# Designing a minibinder for prephenate dehydrogenase

The target is prephenate dehydrogenase, possibly a single domain of it.

Target sequence: MQAIIEKLNENLKVVYRQALDADKKLDELQQQGHGKFASLFTKDAGFGFEAKRFKPYVLDVAADVDALSKSEQLDEEQLKKTVFKLQQLLQLLATFK

Starting binder: NEEEEEEEERSKRVLRARLKKLKKQKEKAMSALESEDEDEEEIEEFIQLYDSLMEIVRMILSL

Backbone model:
Amino acid sequence: MQAIIEKLNENLKVVYRQALDADKKLDELQQQGHGKFASLFTKDAGFGFEAKRFKPYVLDVAADVDALSKSEQLDEEQLKKTVFKLQQLLQLLATFK
Amino acid sequence: NEEEEEEEERSKRVLRARLKKLKKQKEKAMSALESEDEDEEEIEEFIQLYDSLMEIVRMILSL
């Protein structure tokens, strides 16, 4: 369990930097004045909210990982959900470039 | 209990599908690395993230 948490935290450090860079690109696109952005994810992704930037989603995953690291019991279902959310973040960040 | 065993089997099938998708995403990133239009350093970071996440999924499957 702790090895998984360590890997998730290392991933989140990199993903957070990538999200800030992507959000800057989104800010630039919005300044160029076309359209509204759709939310990055629907609620099917498991986040429980909708946002038009990456940073809120990364912080949500980070909160999930923090909760997992502080739990005395392994919450396997929450862990699987957290991994799924991170996978979706990576997929969108990769296609956003 | 059979209900718990069936749910475990479905969860494992989902995890294996996610592993397969991550492998495809890694392969796409490796192909993009050969394209000189992309930032190689950023692409390498995605490849490392895909590898790390694949390992996490494998560890969960071993639970």
């Amino acid at each position: 369990m702790q090895a998984i948490i360590e890997k998730l935290n290392e991933n989140l450090k990199v993903v957070y930097r990538q999200a800030l860079d992507a959000d800057k690109k989104l800010d630039e696109l919005q300044q160029q004045g076309h359209g509204k952005f759709a939310s990055l994810f629907t609620k099917d992704a498991g986040f429980g909210f909708e946002a038009k930037r990456f940073k809120p989603y990364v912080l949500d995953v980070a909160a999930d990982v923090d909760a997992l690291s502080k739990s005395e019991q392994l919450d396997e279902e929450q862990l699987k959900k957290t991994v799924f959310k991170l996978q979706q973040l990576l997929q969108l960040l990769a296609t956003f470039k | 209990n059979e209900e718990e065993e069936e749910e475990e089997e479905r969860s494992k099938r989902v995890l294996r599908a996610r592993l397969k998708k991550l492998k495809k995403q890694k392969e796409k990133a490796m192909s993009a690395l050969e394209s000189e239009d992309e930032d190689e350093e950023e692409i390498e970071e995605f490849i490392q993230l895909y590898d790390s996440l694949m390992e996490i999924v494998r560890m969960i499957l071993s639970l």

All structures and outcomes here are computed predictions, untested by experiment.

## 1. K21S and Q25D

Together, K21S and Q25D in the binder's first helix are predicted to improve binding greatly. The old lysine and glutamine both reached target Gln91. Now Ser21 hydrogen-bonds to target Gln87, Asp25 bonds to both glutamines, and binder Arg18 also bonds to Gln87. Short polar side chains probably suit these amides, which can both donate and accept hydrogen bonds. This variant becomes the working design.

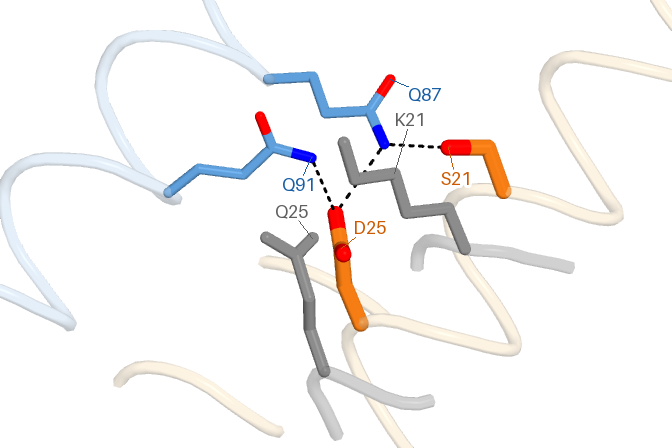
Q25D and K21S near target Gln87 and Gln91, with old side chains in gray, new ones in orange and target residues in blue. In every panel, a dashed line is a polar contact in that particular model; the discussion ignores those that don't recur across predictions.

## 2. E45N and F46L

With E45N and F46L in the second helix, computed binding goes down. Binder Glu45 formed a salt bridge with target Arg17 and a hydrogen bond with Gln18, whereas uncharged asparagine only grazes Gln18. Binder Phe46 covered target Gln18, Leu90, Leu93 and Ala94, of which leucine keeps just Ala94. Either loss could matter, and neither change is kept.

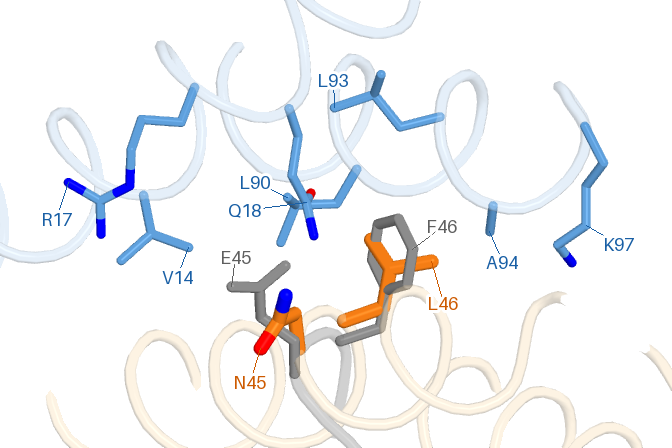
F46L and E45N with target Val14, Arg17, Gln18, Leu90, Leu93 and Ala94.

## 3. S11R, E38I and I60M

The combination of S11R, E38I and I60M is predicted to strengthen binding. Binder Arg11 replaces serine's hydrogen bonds to target Glu76 and Lys80 with a salt bridge to Glu76. In the binder's loop, Ile38 rests against target Lys97, which glutamate hardly reached, and binder Leu33 gains contact with Ala94 and Lys97. Met60 touches target Glu76 and Leu79, as isoleucine did. Charge pairing and nonpolar cover for the lysine's long stem may both help. All three changes enter the working design.

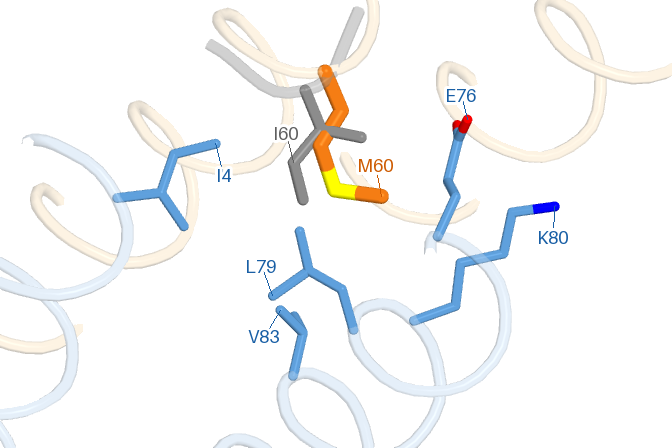
I60M among target Ile4, Glu76, Leu79, Lys80 and Val83.

## 4. I38Q and L53V

Pairing I38Q with L53V is predicted to be neutral. Binder Gln38 largely lets go of target Lys97, and the shorter Val53 keeps target Leu86 but loses Leu90. These contacts seem dispensable here, unless binder Asp25 compensates by settling against target Gln91. The working design stays as it is.

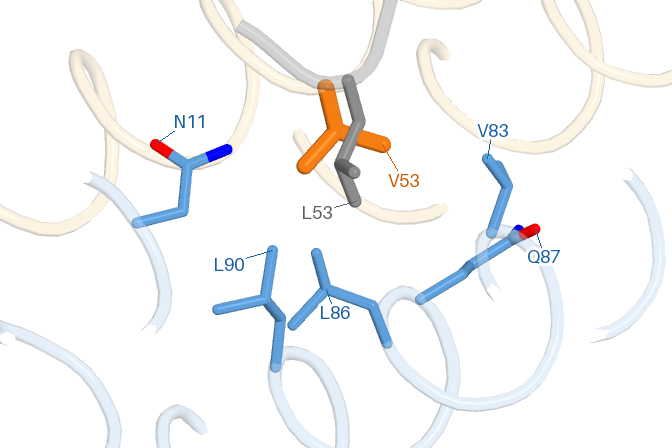
L53V with target Asn11, Val83, Leu86, Gln87 and Leu90.

## 5. R11E, E55K and I56V

Computed binding drops sharply with R11E, E55K and I56V. No reliable complex emerges, so only the old contacts offer clues. Binder Arg11 paired with target Glu76 and binder Glu55 lay against target Lys7, so both reversals would bring like charges together. Valine also shortens binder Ile56, which touched target Lys7 and Leu8. The variant is dropped.

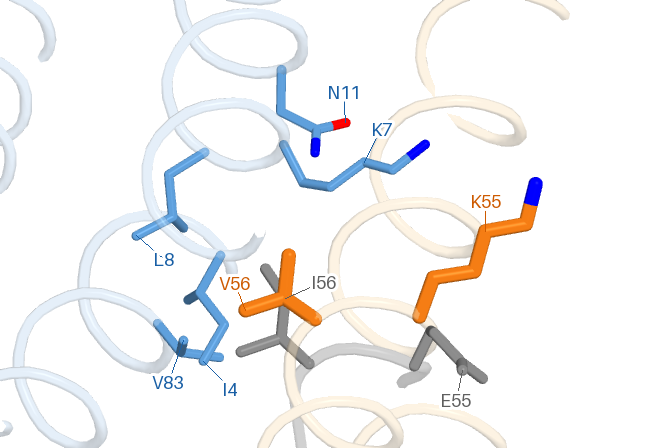
I56V and E55K near target Ile4, Lys7, Leu8, Asn11 and Val83.

## 6. L33Q and L49K

L33Q with L49K is predicted to impair binding severely. Binder Gln33 gives up leucine's hold on target Ala94 and Lys97. Lys49 still lies against target Asn11, Val14 and Leu90 and makes a backbone hydrogen bond with Asn11, but loses Val15. Putting a charge into this mostly nonpolar patch is probably costly, though the loss around Lys97 may contribute. Both leucines stay.

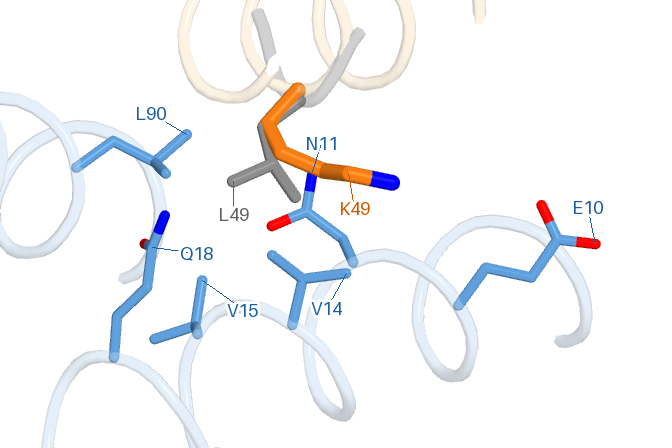
L49K with target Glu10, Asn11, Val14, Val15, Gln18 and Leu90.

## 7. L49F and L53P

Introducing L49F and L53P is predicted to be highly deleterious, and the binder cannot be placed with confidence. Its original leucines together covered target Asn11, Val14, Val15, Leu86 and Leu90. Proline lacks the backbone NH that a helix needs and may distort the second helix, while phenylalanine may crowd the site. Neither is carried forward.

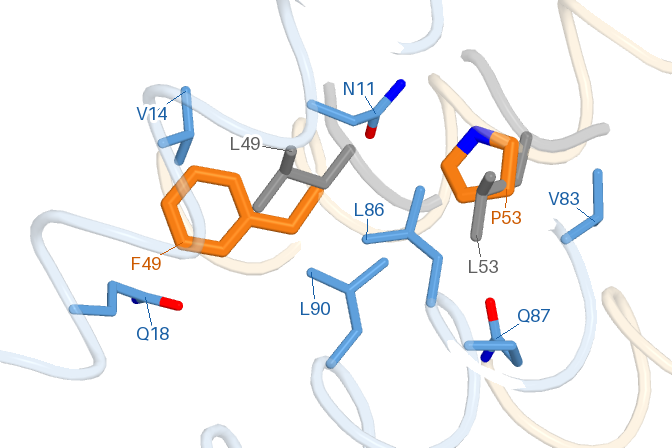
L49F and L53P with target Asn11, Val14, Val83, Leu86 and Leu90.

## 8. D25T and L49W

D25T plus L49W is predicted to weaken binding greatly. Binder Thr25 preserves the hydrogen bond to target Gln87. Trp49 keeps all of leucine's partners, reaches target Leu93 and hydrogen-bonds to Asn11. However, binder Leu33, Glu45 and Leu53 lose contact with target Lys97, Val14 and Leu90, respectively. The large ring may displace its neighbors, although the contacts alone don't explain so steep a fall. The working design is unchanged.

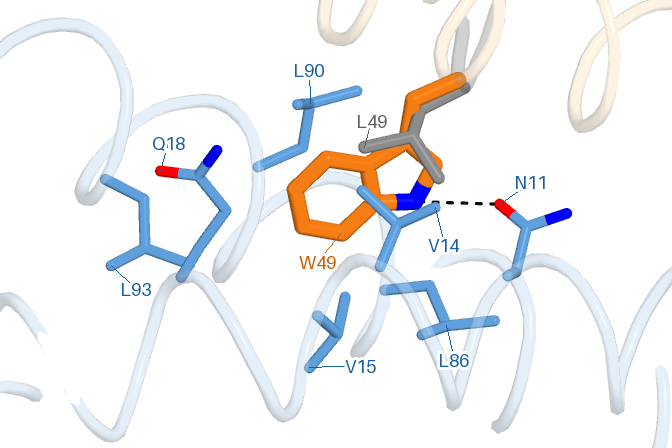
L49W among target Asn11, Val14, Val15, Leu86, Leu90 and Leu93.

## 9. A29K and L53I

With A29K and L53I, computed binding falls steeply, leaving no dependable model of the complex. Binder Ala29 sat just within reach of target Gln91 and Ala94, where a long, charged lysine may not fit. Isoleucine could alter how binder position 53 meets target Leu86 and Leu90, but similarly branched valine was tolerated, so the lysine is the likelier cause. Both are discarded.

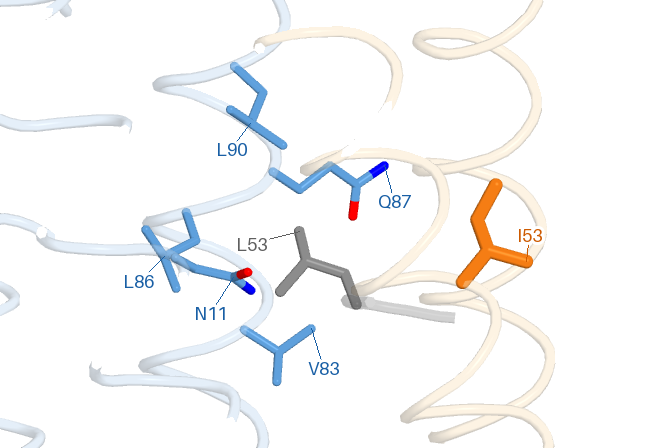
L53I, laid onto the earlier design's pose, with target Val83, Leu86, Gln87 and Leu90.

## 10. S21L and Y50G

Binding is predicted to be much weaker with S21L and Y50G, and the binder's position becomes uncertain. Leucine cannot make binder Ser21's hydrogen bond to target Gln87. Glycine removes both the ring of binder Tyr50, which lay against target Leu90, and its hydrogen bonding to Gln91. Glycine also tends to destabilize helices. The working design keeps serine and tyrosine.

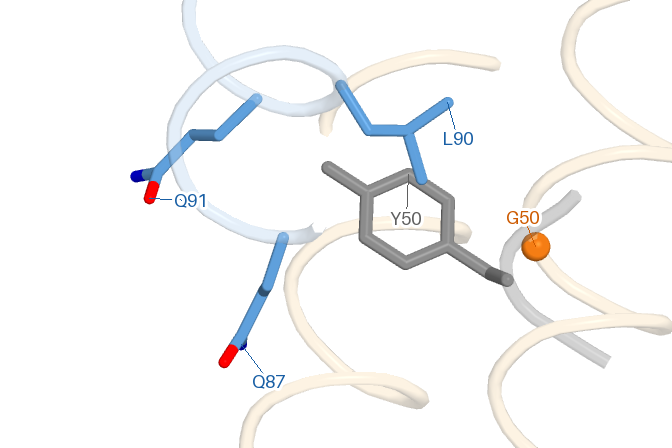
Y50G beside target Gln87, Leu90 and Gln91.

## 11. L15H, E45Y and I56M

The set L15H, E45Y and I56M is predicted to be strongly deleterious. In the binder, Leu15 leaned on target Lys80, Glu45 paired with Arg17, and Ile56 met Lys7 and Leu8. Added polarity, lost charge and altered shape at these respective sites are all plausible causes, but there is no trustworthy structure to distinguish them. None is retained.

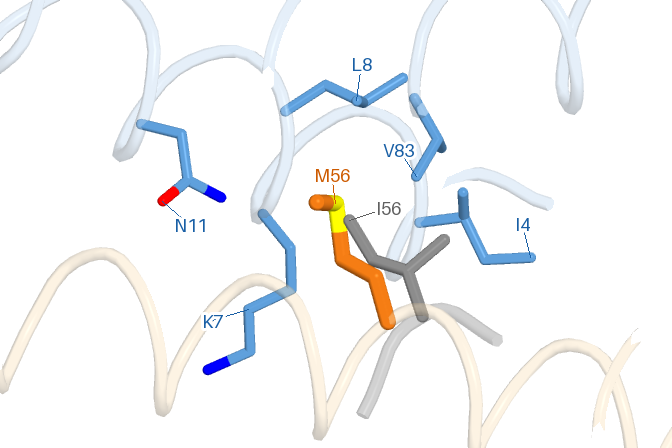
I56M near target Ile4, Lys7, Leu8, Asn11 and Val83.

## 12. E42D and F46Q

E42D together with F46Q is predicted to impair binding. Binder Glu42 formed a salt bridge with target Lys97, while Asp42 pairs with Arg17 instead. Gln46 hydrogen-bonds to target Gln18 and keeps Ala94, but loses phenylalanine's contacts with Leu93 and Lys97. Binder Leu33 and Ile38 also leave Lys97. The new polar bonds apparently fail to make up for the lost nonpolar cover, and the variant is set aside.

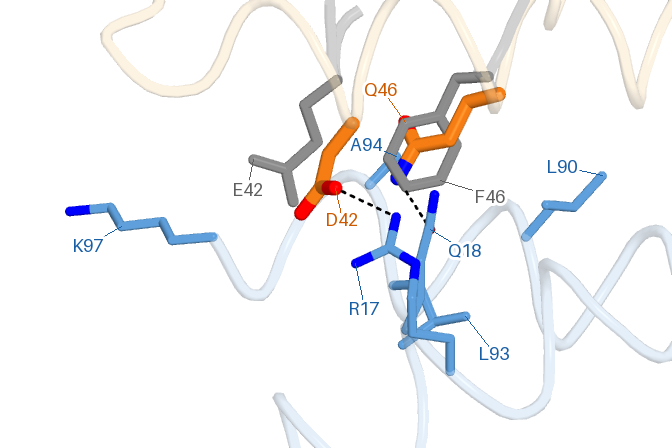
F46Q and E42D with target Arg17, Gln18, Leu93, Ala94 and Lys97.

## 13. L22A, A29S and E45R

Combining L22A, A29S and E45R sends computed binding far down, with no credible arrangement of the two chains. Binder Arg45 would face target Arg17, plausibly turning attraction into repulsion. Alanine trims away the side chain that met target Gln87, and serine adds polarity near Gln91 and Ala94. The working design takes none of them.

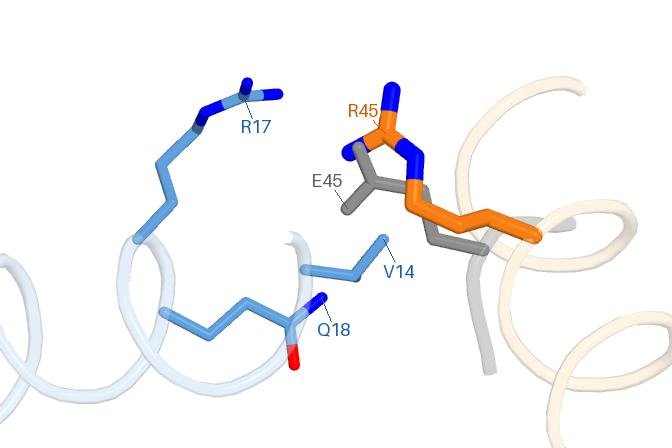
E45R near target Val14, Arg17 and Gln18.

## 14. L22F and L33I

L22F and L33I are jointly predicted to weaken binding. Binder Phe22 keeps target Gln87 and adds Val83, but Ile33 no longer holds Ala94 or Lys97, and binder Leu53 loses target Leu90. Since glutamine at position 33 lost the same partners, leucine's shape may matter as well as its hydrophobicity. Both changes are left behind.

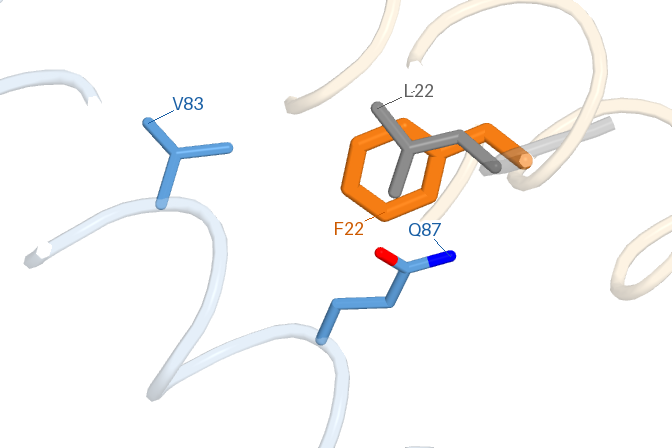
L22F with target Val83 and Gln87.

## 15. A29V, L33M and I56F

A29V, L33M and I56F together are predicted to impair binding greatly, and the modelled complex is too uncertain to read. All three preserve nonpolar character, so shape is a likely problem. Valine adds bulk near target Gln91 and Ala94, methionine replaces the leucine against Ala94 and Lys97, and phenylalanine may crowd Lys7 and Leu8. The variant is not kept.

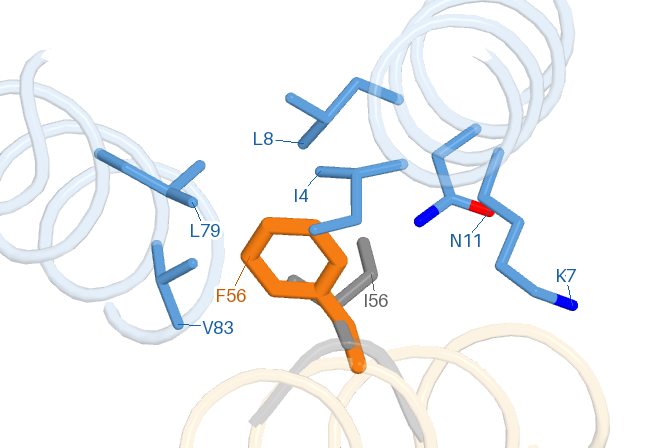
I56F, laid onto the earlier design's pose, with target Ile4, Lys7, Leu8 and Val83.

## 16. L22I and F46M

The pair L22I and F46M is predicted to be beneficial. Binder Ile22 meets target Gln87 as leucine did. Met46 keeps target Ala94 and Lys97 and trades Gln18 and Leu93 for Leu90. Binder Leu53 gains target Val83 and Gln87, although binder Glu42 loses its salt bridge to Lys97. Long, flexible and nonpolar, methionine may fit where branched leucine and polar glutamine fell short, but its effect cannot be separated from that of Ile22. This becomes the working design.

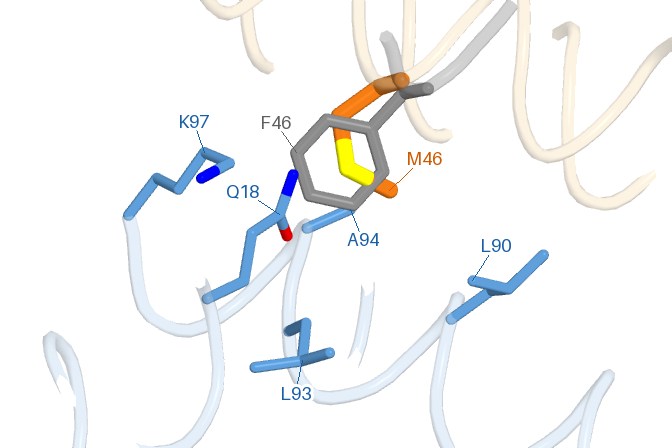
F46M among target Gln18, Leu90, Leu93, Ala94 and Lys97.

## 17. V14Y and E45S

Computed binding stays about level with V14Y and E45S. Binder Tyr14 lies against target Lys80, which valine only brushed. Ser45 keeps the hydrogen bond to target Gln18 but loses target Val14 and the Arg17 salt bridge. That bridge therefore seems nonessential, though the tyrosine may be offsetting its loss. The working design remains the same.

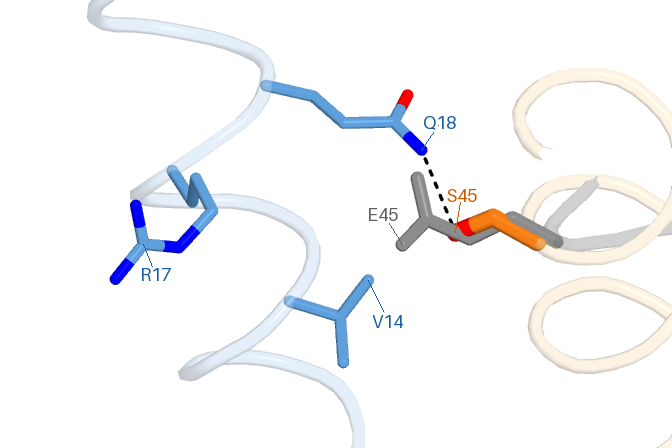
E45S with target Val14, Arg17 and Gln18.

## 18. R11H and S21L

Making R11H and S21L is predicted to weaken binding. Binder His11 hydrogen-bonds to target Glu76 and Lys80 but lacks arginine's salt bridge, and Leu21 scarcely reaches target Gln87, to which serine bonded. Either lost interaction could explain the result, and neither change is adopted. The milder decline suggests that Y50G contributed to the large drop in variant 10, which also carried S21L.

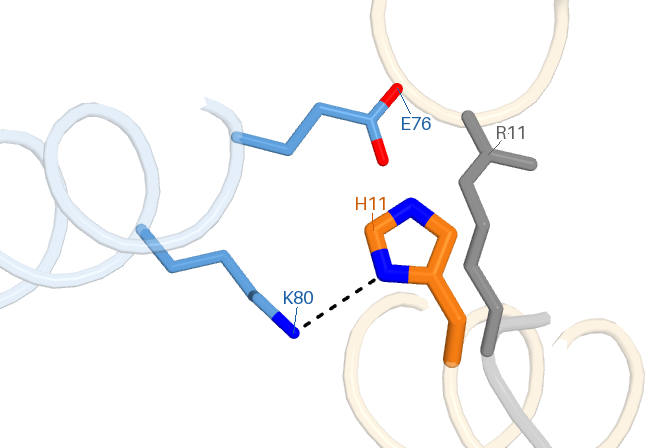
R11H beside target Glu76 and Lys80.

## 19. E55N and I56M

E55N with I56M is predicted to be highly deleterious, with no convincing placement of the binder. Asparagine removes the negative charge beside target Lys7, and methionine replaces the compact, branched side chain against Lys7 and Leu8. Every variant altering binder Ile56 fares this way, which points to a need for its shape, though it is never changed alone. Both changes are discarded.

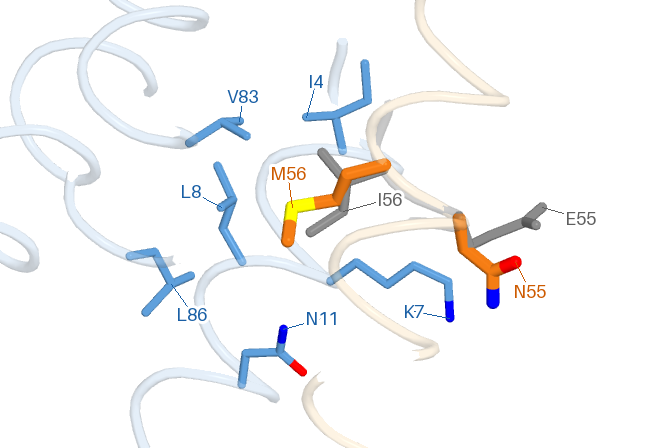
I56M and E55N, laid onto the earlier design's pose, with target Ile4, Lys7, Leu8 and Asn11.

## What the predictions favor

The best design is variant 16, which carries S11R, K21S, L22I, Q25D, E38I, F46M and I60M. It has a confidently modelled interface and is predicted to bind far better than the starting binder.

Final binder: NEEEEEEEERRKRVLRARLKSIKKDKEKAMSALESEDIDEEEIEEMIQLYDSLMEIVRMMLSL

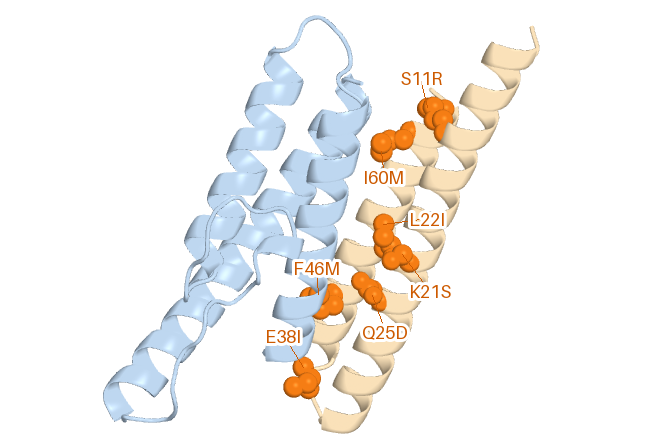
The whole final complex, with the target in pale blue, the binder in pale orange and side chains that differ from the start as orange spheres.

Because the changes come in groups, preferences at single positions are inferences. Along the binder's second helix, the predictions favor nonpolar side chains of moderate size: Met46 against target Leu90, Ala94 and Lys97, Leu49 against Val14, Val15 and Leu90, Leu53 against Val83, Leu86 and Leu90, and Ile56 against Lys7 and Leu8. Binder Tyr50 adds a ring over target Leu90, while Met59 and Met60 extend the contact to Ile4 and Leu79.

On the first helix, they favor short polar residues, Ser21 and Asp25, that hydrogen-bond to target Gln87, with Ile22 alongside. A small Ala29 and a leucine at position 33 suit the region around target Ala94 and Lys97. Complementary charges line the edges, with binder Arg11 at target Glu76, Glu55 at Lys7 and Glu45 at Arg17, although positions 38 and 45 show some tolerance.

The predictions argue against reversing those charges, placing a charge or large ring at binder position 49, replacing Ile56, enlarging Ala29, or putting proline or glycine in the second helix.